# Mutating a nanobody against a DUF2511 domain-containing protein

The target is a DUF2511 domain-containing protein from Enterobacterales: MKKLILLALTLSFCGTALAKENSEAVFKRDFSDEWPLSFDRAVLTCVPGNGVFVINPMSEIKYPINGIAQGLAKSGRVKAGDLNSVWLDDPDYPGTKKSIGVLLDKGLELCD

The starting nanobody, numbered sequentially like the target, is: EVQLVESGGGLVQAGGSLRLSCVASGIDLDDNQLAWYRQPPGNERDWVATIGFGSPRYADSVKGRFTVSRDNAKNTLYLQMNSLEPEDTATYYCWDRTPKIWGQGTLVTVSS

Modelled complex:
Amino acid sequence: MKKLILLALTLSFCGTALAKENSEAVFKRDFSDEWPLSFDRAVLTCVPGNGVFVINPMSEIKYPINGIAQGLAKSGRVKAGDLNSVWLDDPDYPGTKKSIGVLLDKGLELCD
Amino acid sequence: EVQLVESGGGLVQAGGSLRLSCVASGIDLDDNQLAWYRQPPGNERDWVATIGFGSPRYADSVKGRFTVSRDNAKNTLYLQMNSLEPEDTATYYCWDRTPKIWGQGTLVTVSS
């Protein structure tokens, strides 16, 4: 029973892996002072074509964090919020926001 | 190897317009946060405008008169400056977040 189910699931997984969107939960406590968002936990996701979004799990709003994702949001293919509304200010460079790079790097690993 | 080179500065009468360009080499601008700063004669460097993955942002003193934009295909950041005032006289610098790098600056002089 379990071996036959595992074999069937293995064949099913082969058929579904090509179009899969990947995601990972990330937490402020794991990033020290480099965490750039106003909420303490997020879901990173990479969509086909290497667009990286961050999602506030409380609001379910997606925010683009790279150029490809921004293009998807501008075209209306992905409904997204304005990252500036949740992107923390950088006190060392007034007028700018904290580096998004720590989240983008992790998000791009999901694109594989 | 990484360079930002500003151009388009010059002498302009009050009420006039200028368009500044910042061409990047050695890096791609499309996955980054970019800004314009300016340094009036004898003063500190002040923030002017920022473009990233959210809506463009502006200092209150230039809001409605200046527009920041970028052309990722040309790897170039722009600042359109309209309705120029003598108080806009400054050396204008483009700035890149990652890597943190300044251009050499372009002088804008607004005469009355």
């Amino acid at each position: 029973m379990k071996k036959l189910i595992l074999l069937a699931l293995t064949l099913s997984f082969c058929g579904t892996a090509l179009a899969k969107e990947n995601s990972e939960a990330v937490f402020k406590r794991d990033f020290s002072d480099e965490w750039p968002l106003s909420f303490d936990r997020a879901v990173l996701t990479c969509v086909p074509g290497n667009g990286v979004f961050v999602i506030n799990p409380m609001s379910e709003i997606k925010y683009p964090i790279n150029g490809i994702a921004q293009g998807l949001a501008k075209s209306g293919r992905v409904k997204a919020g304005d990252l500036n509304s949740v992107w923390l200010d950088d006190p060392d460079y007034p007028g700018t926001k904290k580096s998004i790079g720590v989240l983008l790097d992790k998000g791009l690993e999901l694109c594989d | 190897e990484v360079q930002l080179v500003e151009s388009g500065g010059g002498l302009v009468q009050a009420g006039g317009s200028l368009r500044l360009s910042c061409v990047a080499s050695g890096i791609d601008l499309d996955d980054n946060q970019l800004a314009w700063y300016r340094q009036p004669p004898g003063n500190e460097r002040d923030w002017v405008a920022t473009i990233g993955f959210g809506s463009p942002r502006y200092a209150d003193s230039v809001k409605g008169r200046f527009t920041v934009s970028r052309d990722n295909a040309k790897n170039t950041l722009y600042l359109q400056m309209n309705s120029l005032e003598p108080e806009d006289t400054a050396t204008y610098y483009c700035w890149d977040r990652t890597p943190k790098i300044w251009g050499q600056g372009t002088l804008v002089t607004v005469s009355s």

All structures, and all verdicts on binding, are computed rather than measured.

## Round 1

Would I regret ordering a binder with Asp31→Gly, Thr50→Val, Gly52→Leu and Arg97→Ile?

Probably; predicted binding gets far worse. In the parent, Asp31 and Thr50 hydrogen-bond to the target backbone, and Arg97 forms a salt bridge with target Asp90. The replacements lack those polar groups, but the variant cannot be placed reliably, so the cause is uncertain.

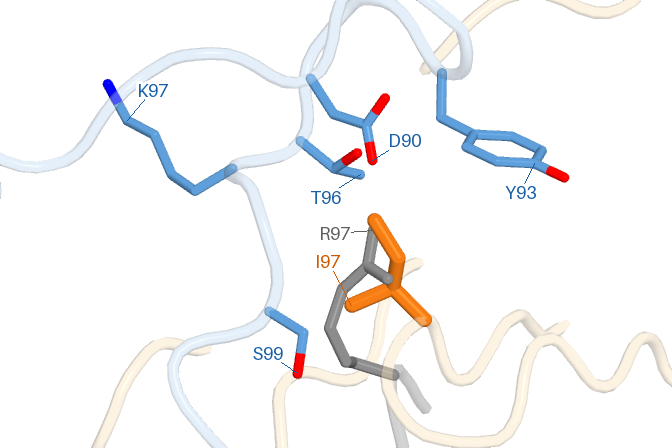
Arg97→Ile is shown with the old side chain gray, the new one orange, and target residues including Asp90 and Lys97 blue. Dashes in these pictures mark polar contacts in a single prediction; only those that persist from model to model count as bonds in the text.

## Round 2

Should I expect Asp31→Pro, Thr50→Ile and Phe53→Leu to boost binding?

No, expect a decline. Pro31 loses the hydrogen bond to target Gly67, and Ile50 rests against target Gly95 with no hydroxyl to bond to it. Leu53 keeps much of the ring's packing, so the missing polar contacts may matter more.

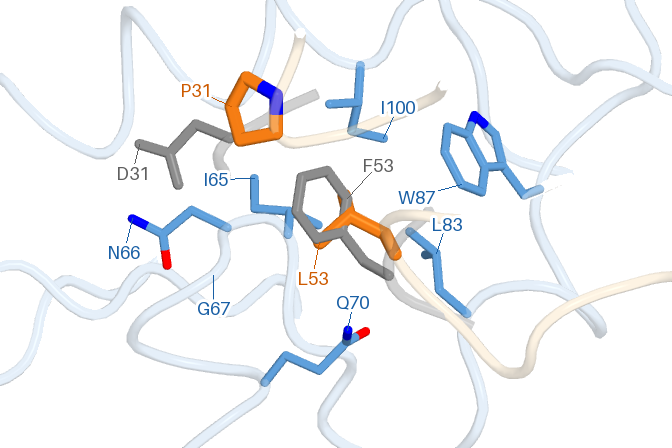
Phe53→Leu and Asp31→Pro appear with target Ile65, Gly67 and Trp87.

## Round 3

Are Asp30→Met and Arg97→Ser worth making?

Probably, yes. A gain in binding is predicted, and this variant becomes the parent. Where Asp30 only grazes the target, Met30 lays its nonpolar side chain on target Ile68 and bonds backbone to backbone with target Gly67. Ser97 gives up the salt bridge, evidently a dispensable one, while binder Thr98 gains a hydrogen bond to target Ser99.

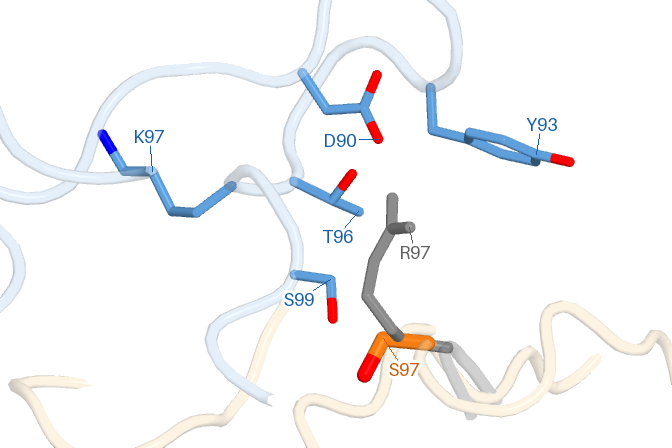
Arg97→Ser appears with target Asp90, Lys97 and Ser99.

## Round 4

Is it true that Gly54→Leu and Thr98→Lys would leave binding unaffected?

Yes, predicted binding is essentially unaffected, and the parent stays. Leu54 adds packing against target Gln70, Leu83 and Trp87, and Lys98 trades the hydrogen bond to target Ser99 for a salt bridge with target Asp105. Losses elsewhere, including binder Met30's backbone bond, may offset these gains.

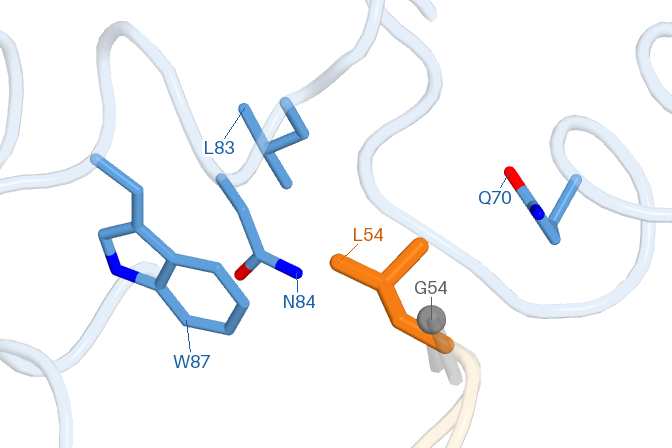
Gly54→Leu appears with target Gln70, Leu83 and Trp87, with the old binder overlaid on the new pose.

## Round 5

What do Phe53→His and Thr98→Lys do to complex formation?

It is predicted to be disfavored. The smaller, more polar His53 still meets target Ile65 and Asn66 but loses phenylalanine's contacts with target Leu83, Trp87 and Ile100. Lys98 finds no lasting partner this time. Reduced hydrophobic contact is a plausible cause.

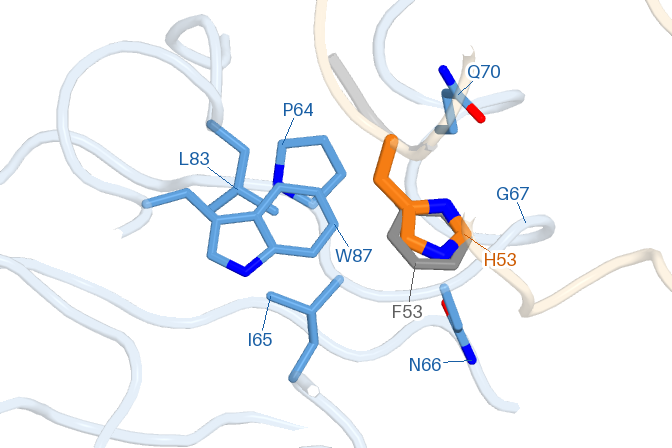
Phe53→His appears with target Ile65, Leu83 and Trp87.

## Round 6

I only have budget for variants that improve binding. Does one with Gly52→Asn, Phe53→His and Gly54→Leu qualify?

It qualifies; predicted binding goes up, and all three mutations are carried forward. Asn52 exchanges a backbone bond to target Gln70 for contact with target Trp87. His53 hydrogen-bonds to the backbone of target Pro64, which a phenylalanine ring cannot do, and Leu54 covers target Gln70, Leu83 and Trp87. Leucine may supply the hydrophobic contact that histidine gives up, though no mutation is tested alone.

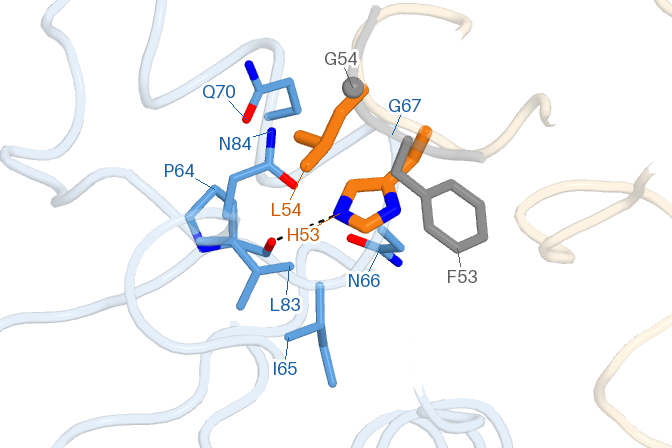
Phe53→His and Gly54→Leu appear with target Pro64, Gln70 and Leu83, with the old binder overlaid on the new pose.

## Round 7

Would I regret ordering Met30→Val, Ser55→Gly, Thr98→Lys and Pro99→Thr?

No, predicted binding improves, and this becomes the parent. Lys98 keeps threonine's contact with target Gly101 and replaces its hydrogen bond with a salt bridge to target Asp105, on a helix. The other positions make no lasting contact before or after. The charge pair is the most visible explanation, but Lys98's earlier rounds bring no gain, so its surroundings probably matter.

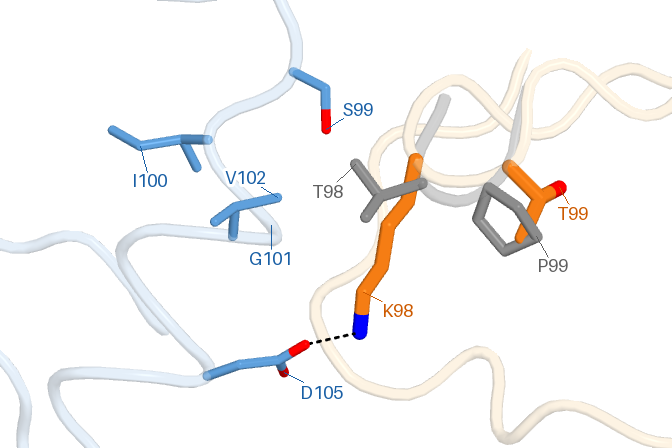
Thr98→Lys and Pro99→Thr appear with target Gly101 and Asp105.

## Round 8

Should I expect Asp31→Leu, Gln33→Trp, Thr50→Gln and Lys100→Phe to boost binding?

No, expect a steep decline. The parent's Asp31, Gln33 and Thr50 all hydrogen-bond to the target backbone, and its Lys100 lies against target Tyr93. Bulkier replacements may disrupt that close fit, but no trustworthy model of the complex emerges to show it.

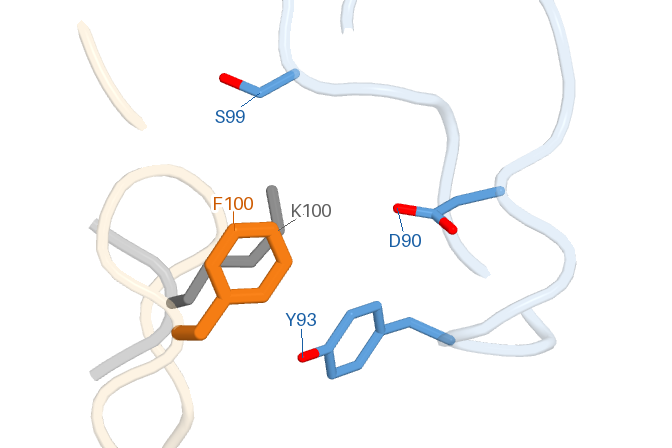
Lys100→Phe appears with target Asp90 and Tyr93, with the variant overlaid on the parent's pose.

## Round 9

Are Gln33→Leu, Thr50→Ser and Ser97→Ala worth making?

Probably not; binding is predicted to fall sharply. Leu33 still touches target Thr96 and Lys97 but has no amide to bond to the latter's backbone. Ser50 loses the bond to target Gly95 despite keeping a hydroxyl, so threonine's methyl may help position that group. Ala97's packing against target Ser99 apparently cannot compensate.

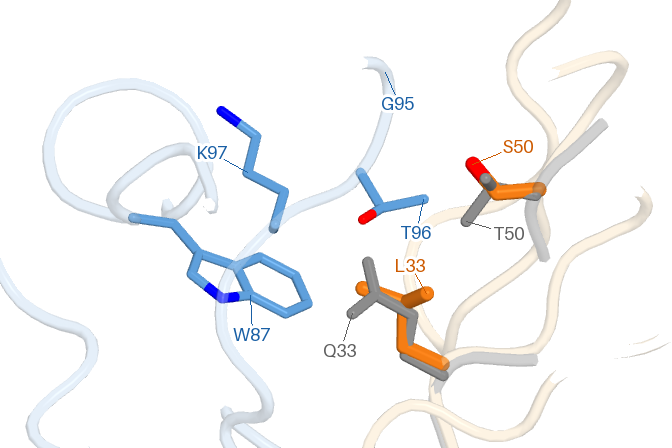
Gln33→Leu and Thr50→Ser appear with target Gly95, Thr96 and Lys97.

## Round 10

Is it true that His53→Phe and Ser97→Leu would leave binding unaffected?

No, predicted binding drops a long way. Phe53 touches more of the target but forfeits the hydrogen bond to target Pro64. Leu97 settles against target Ser99, while neighboring binder Lys98 loses its salt bridge. Broader packing seems a poor exchange for these polar contacts.

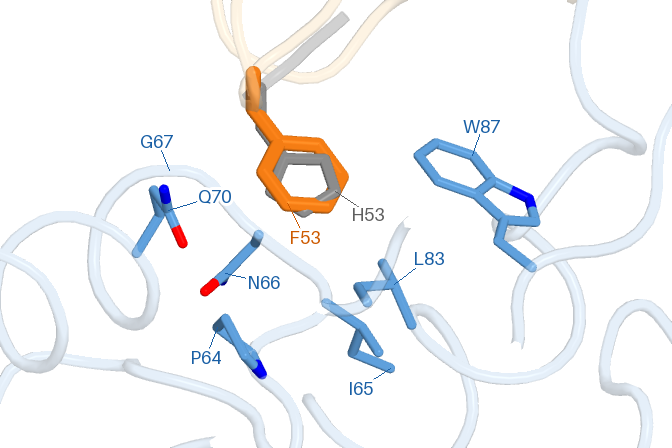
His53→Phe appears with target Pro64, Ile65 and Trp87.

## Round 11

What do Gln33→His, Ala35→Arg, His53→Ser and Leu54→His do to complex formation?

It is predicted to be strongly disfavored. The mutations replace two backbone-bonding side chains and the leucine covering target Leu83, and put a long, charged arginine where alanine just reaches target Thr96. Without a dependable structure, the blame cannot be assigned.

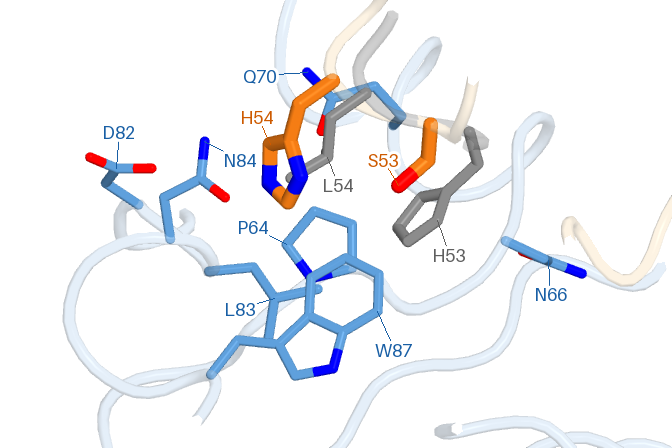
His53→Ser and Leu54→His appear with target Pro64, Leu83 and Trp87, with the variant overlaid on the parent's pose.

## Round 12

If I can only pay for better binding, do Asp31→Trp and Leu54→Gln qualify?

They don't; predicted binding goes far down. Trp31 lies against target Asn66 and Gly67 without aspartate's hydrogen bond. Gln54 gains a hydrogen bond to target Gln70 but leaves target Leu83, which probably prefers a nonpolar neighbor. Either loss could be responsible.

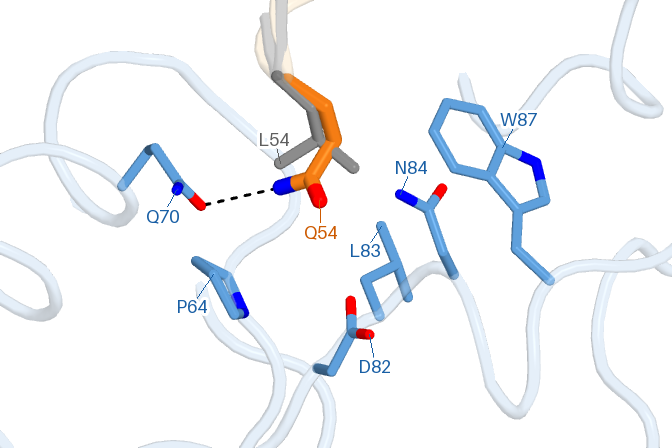
Leu54→Gln appears with target Gln70, Leu83 and Trp87.

## Round 13

Would I regret ordering Gln33→Leu and Lys98→Ser?

Probably; predicted binding gets much worse. Leu33 adds contact with target Trp87 but again loses the bond to target Lys97's backbone. The short, neutral Ser98 cannot form a salt bridge with target Asp105. Both losses plausibly contribute.

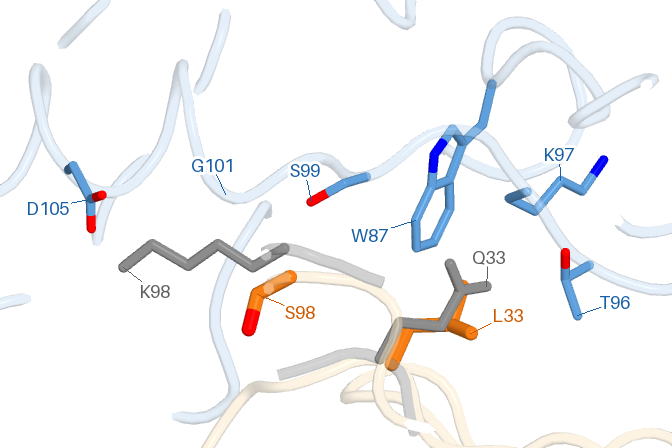
Gln33→Leu and Lys98→Ser appear with target Trp87, Lys97 and Asp105.

## Round 14

Should I expect Ser97→His and Lys100→Glu to boost binding?

No, expect a decline. His97 gains hydrogen bonds to target Asp90 and Lys97, and Glu100 gains one to target Tyr93. However, binder Tyr37 loses its bond to that tyrosine's backbone, and binder Gln33 and Lys98 lose some packing. These mixed changes do not clearly explain the result.

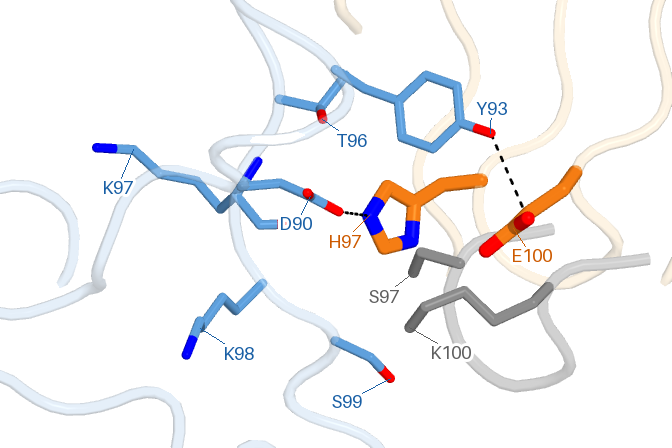
Ser97→His and Lys100→Glu appear with target Asp90, Tyr93 and Lys97.

## Round 15

Are Asp31→Ala, Thr50→His, Arg57→Tyr and Lys98→Thr worth making?

Probably not; binding is predicted to fall steeply. In the parent, Thr50 and Arg57 both bond to target Gly95's backbone, Asp31 bonds to target Gly67, and Lys98 pairs with target Asp105. Replacing them all may remove too many anchors, though the variant's placement is too uncertain to tell.

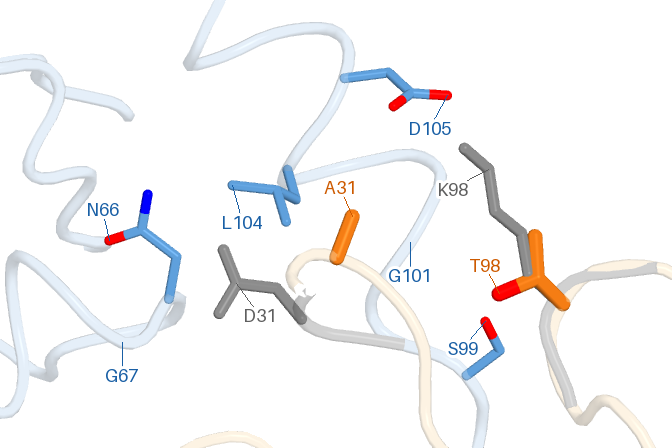
Asp31→Ala and Lys98→Thr appear with target Gly67 and Asp105, with the variant overlaid on the parent's pose.

## Round 16

Is it true that Leu29→Ile, His53→Phe, Leu54→Ala and Lys98→Tyr would leave binding unaffected?

No, predicted binding drops. Phe53 again packs broadly without bonding to target Pro64, and Ala54 is too short to keep leucine's contacts. Tyr98 lies along the target helix and hydrogen-bonds to its Asp105, perhaps partly replacing the salt bridge. Position 29 has no lasting contact either way.

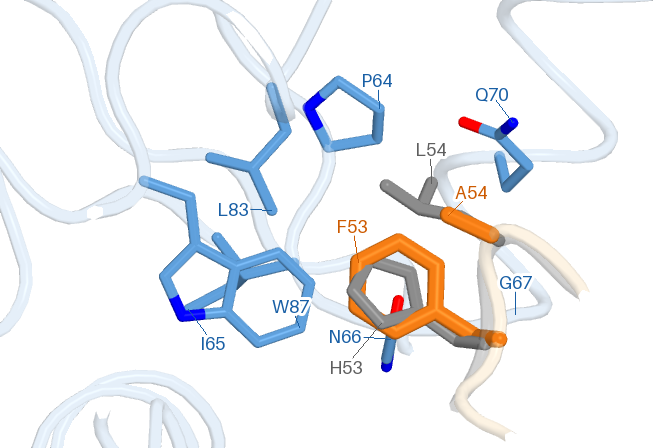
His53→Phe and Leu54→Ala appear with target Pro64, Leu83 and Trp87.

## What this target wants

The best design comes from round 7 and includes the changes from rounds 3 and 6, with position 30 now valine. Its interface is modelled with confidence, and it is predicted to bind far better than the starting nanobody.

Its sequence is: EVQLVESGGGLVQAGGSLRLSCVASGIDLVDNQLAWYRQPPGNERDWVATINHLGPRYADSVKGRFTVSRDNAKNTLYLQMNSLEPEDTATYYCWDSKTKIWGQGTLVTVSS

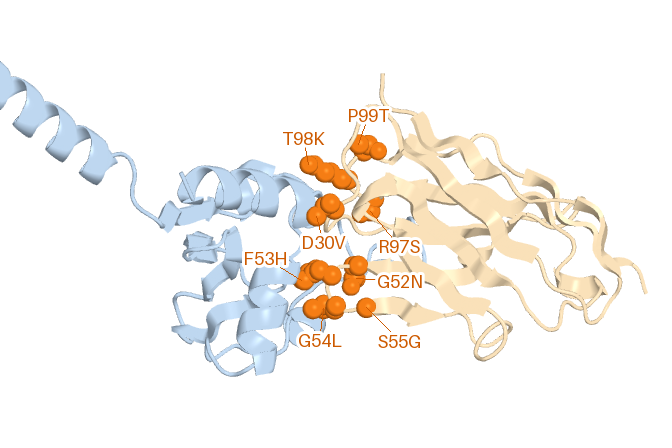
The final complex shows the target in pale blue and the binder in pale orange, with side chains that differ from the start as orange spheres.

The predictions favor polar side chains that bond to the backbone of the target: binder Asp31 to Gly67, Gln33 to Lys97, His53 to Pro64, and Thr50 and Arg57 to Gly95. They also favor a nonpolar Leu54 over target Leu83 and Trp87, with Asn52 alongside, and a long, positive Lys98 reaching target Asp105. Binder Tyr37, Trp47, Trp95 and Trp102, never mutated, join Lys100 around the target's Tyr93–Thr96 loop.

Because mutations always come in groups, each preference is an inference. The predictions argue against replacing binder Asp31, Gln33 or Thr50, shortening Leu54 or making it polar, enlarging Ser97, and trading the side-chain hydrogen bonds above for extra packing.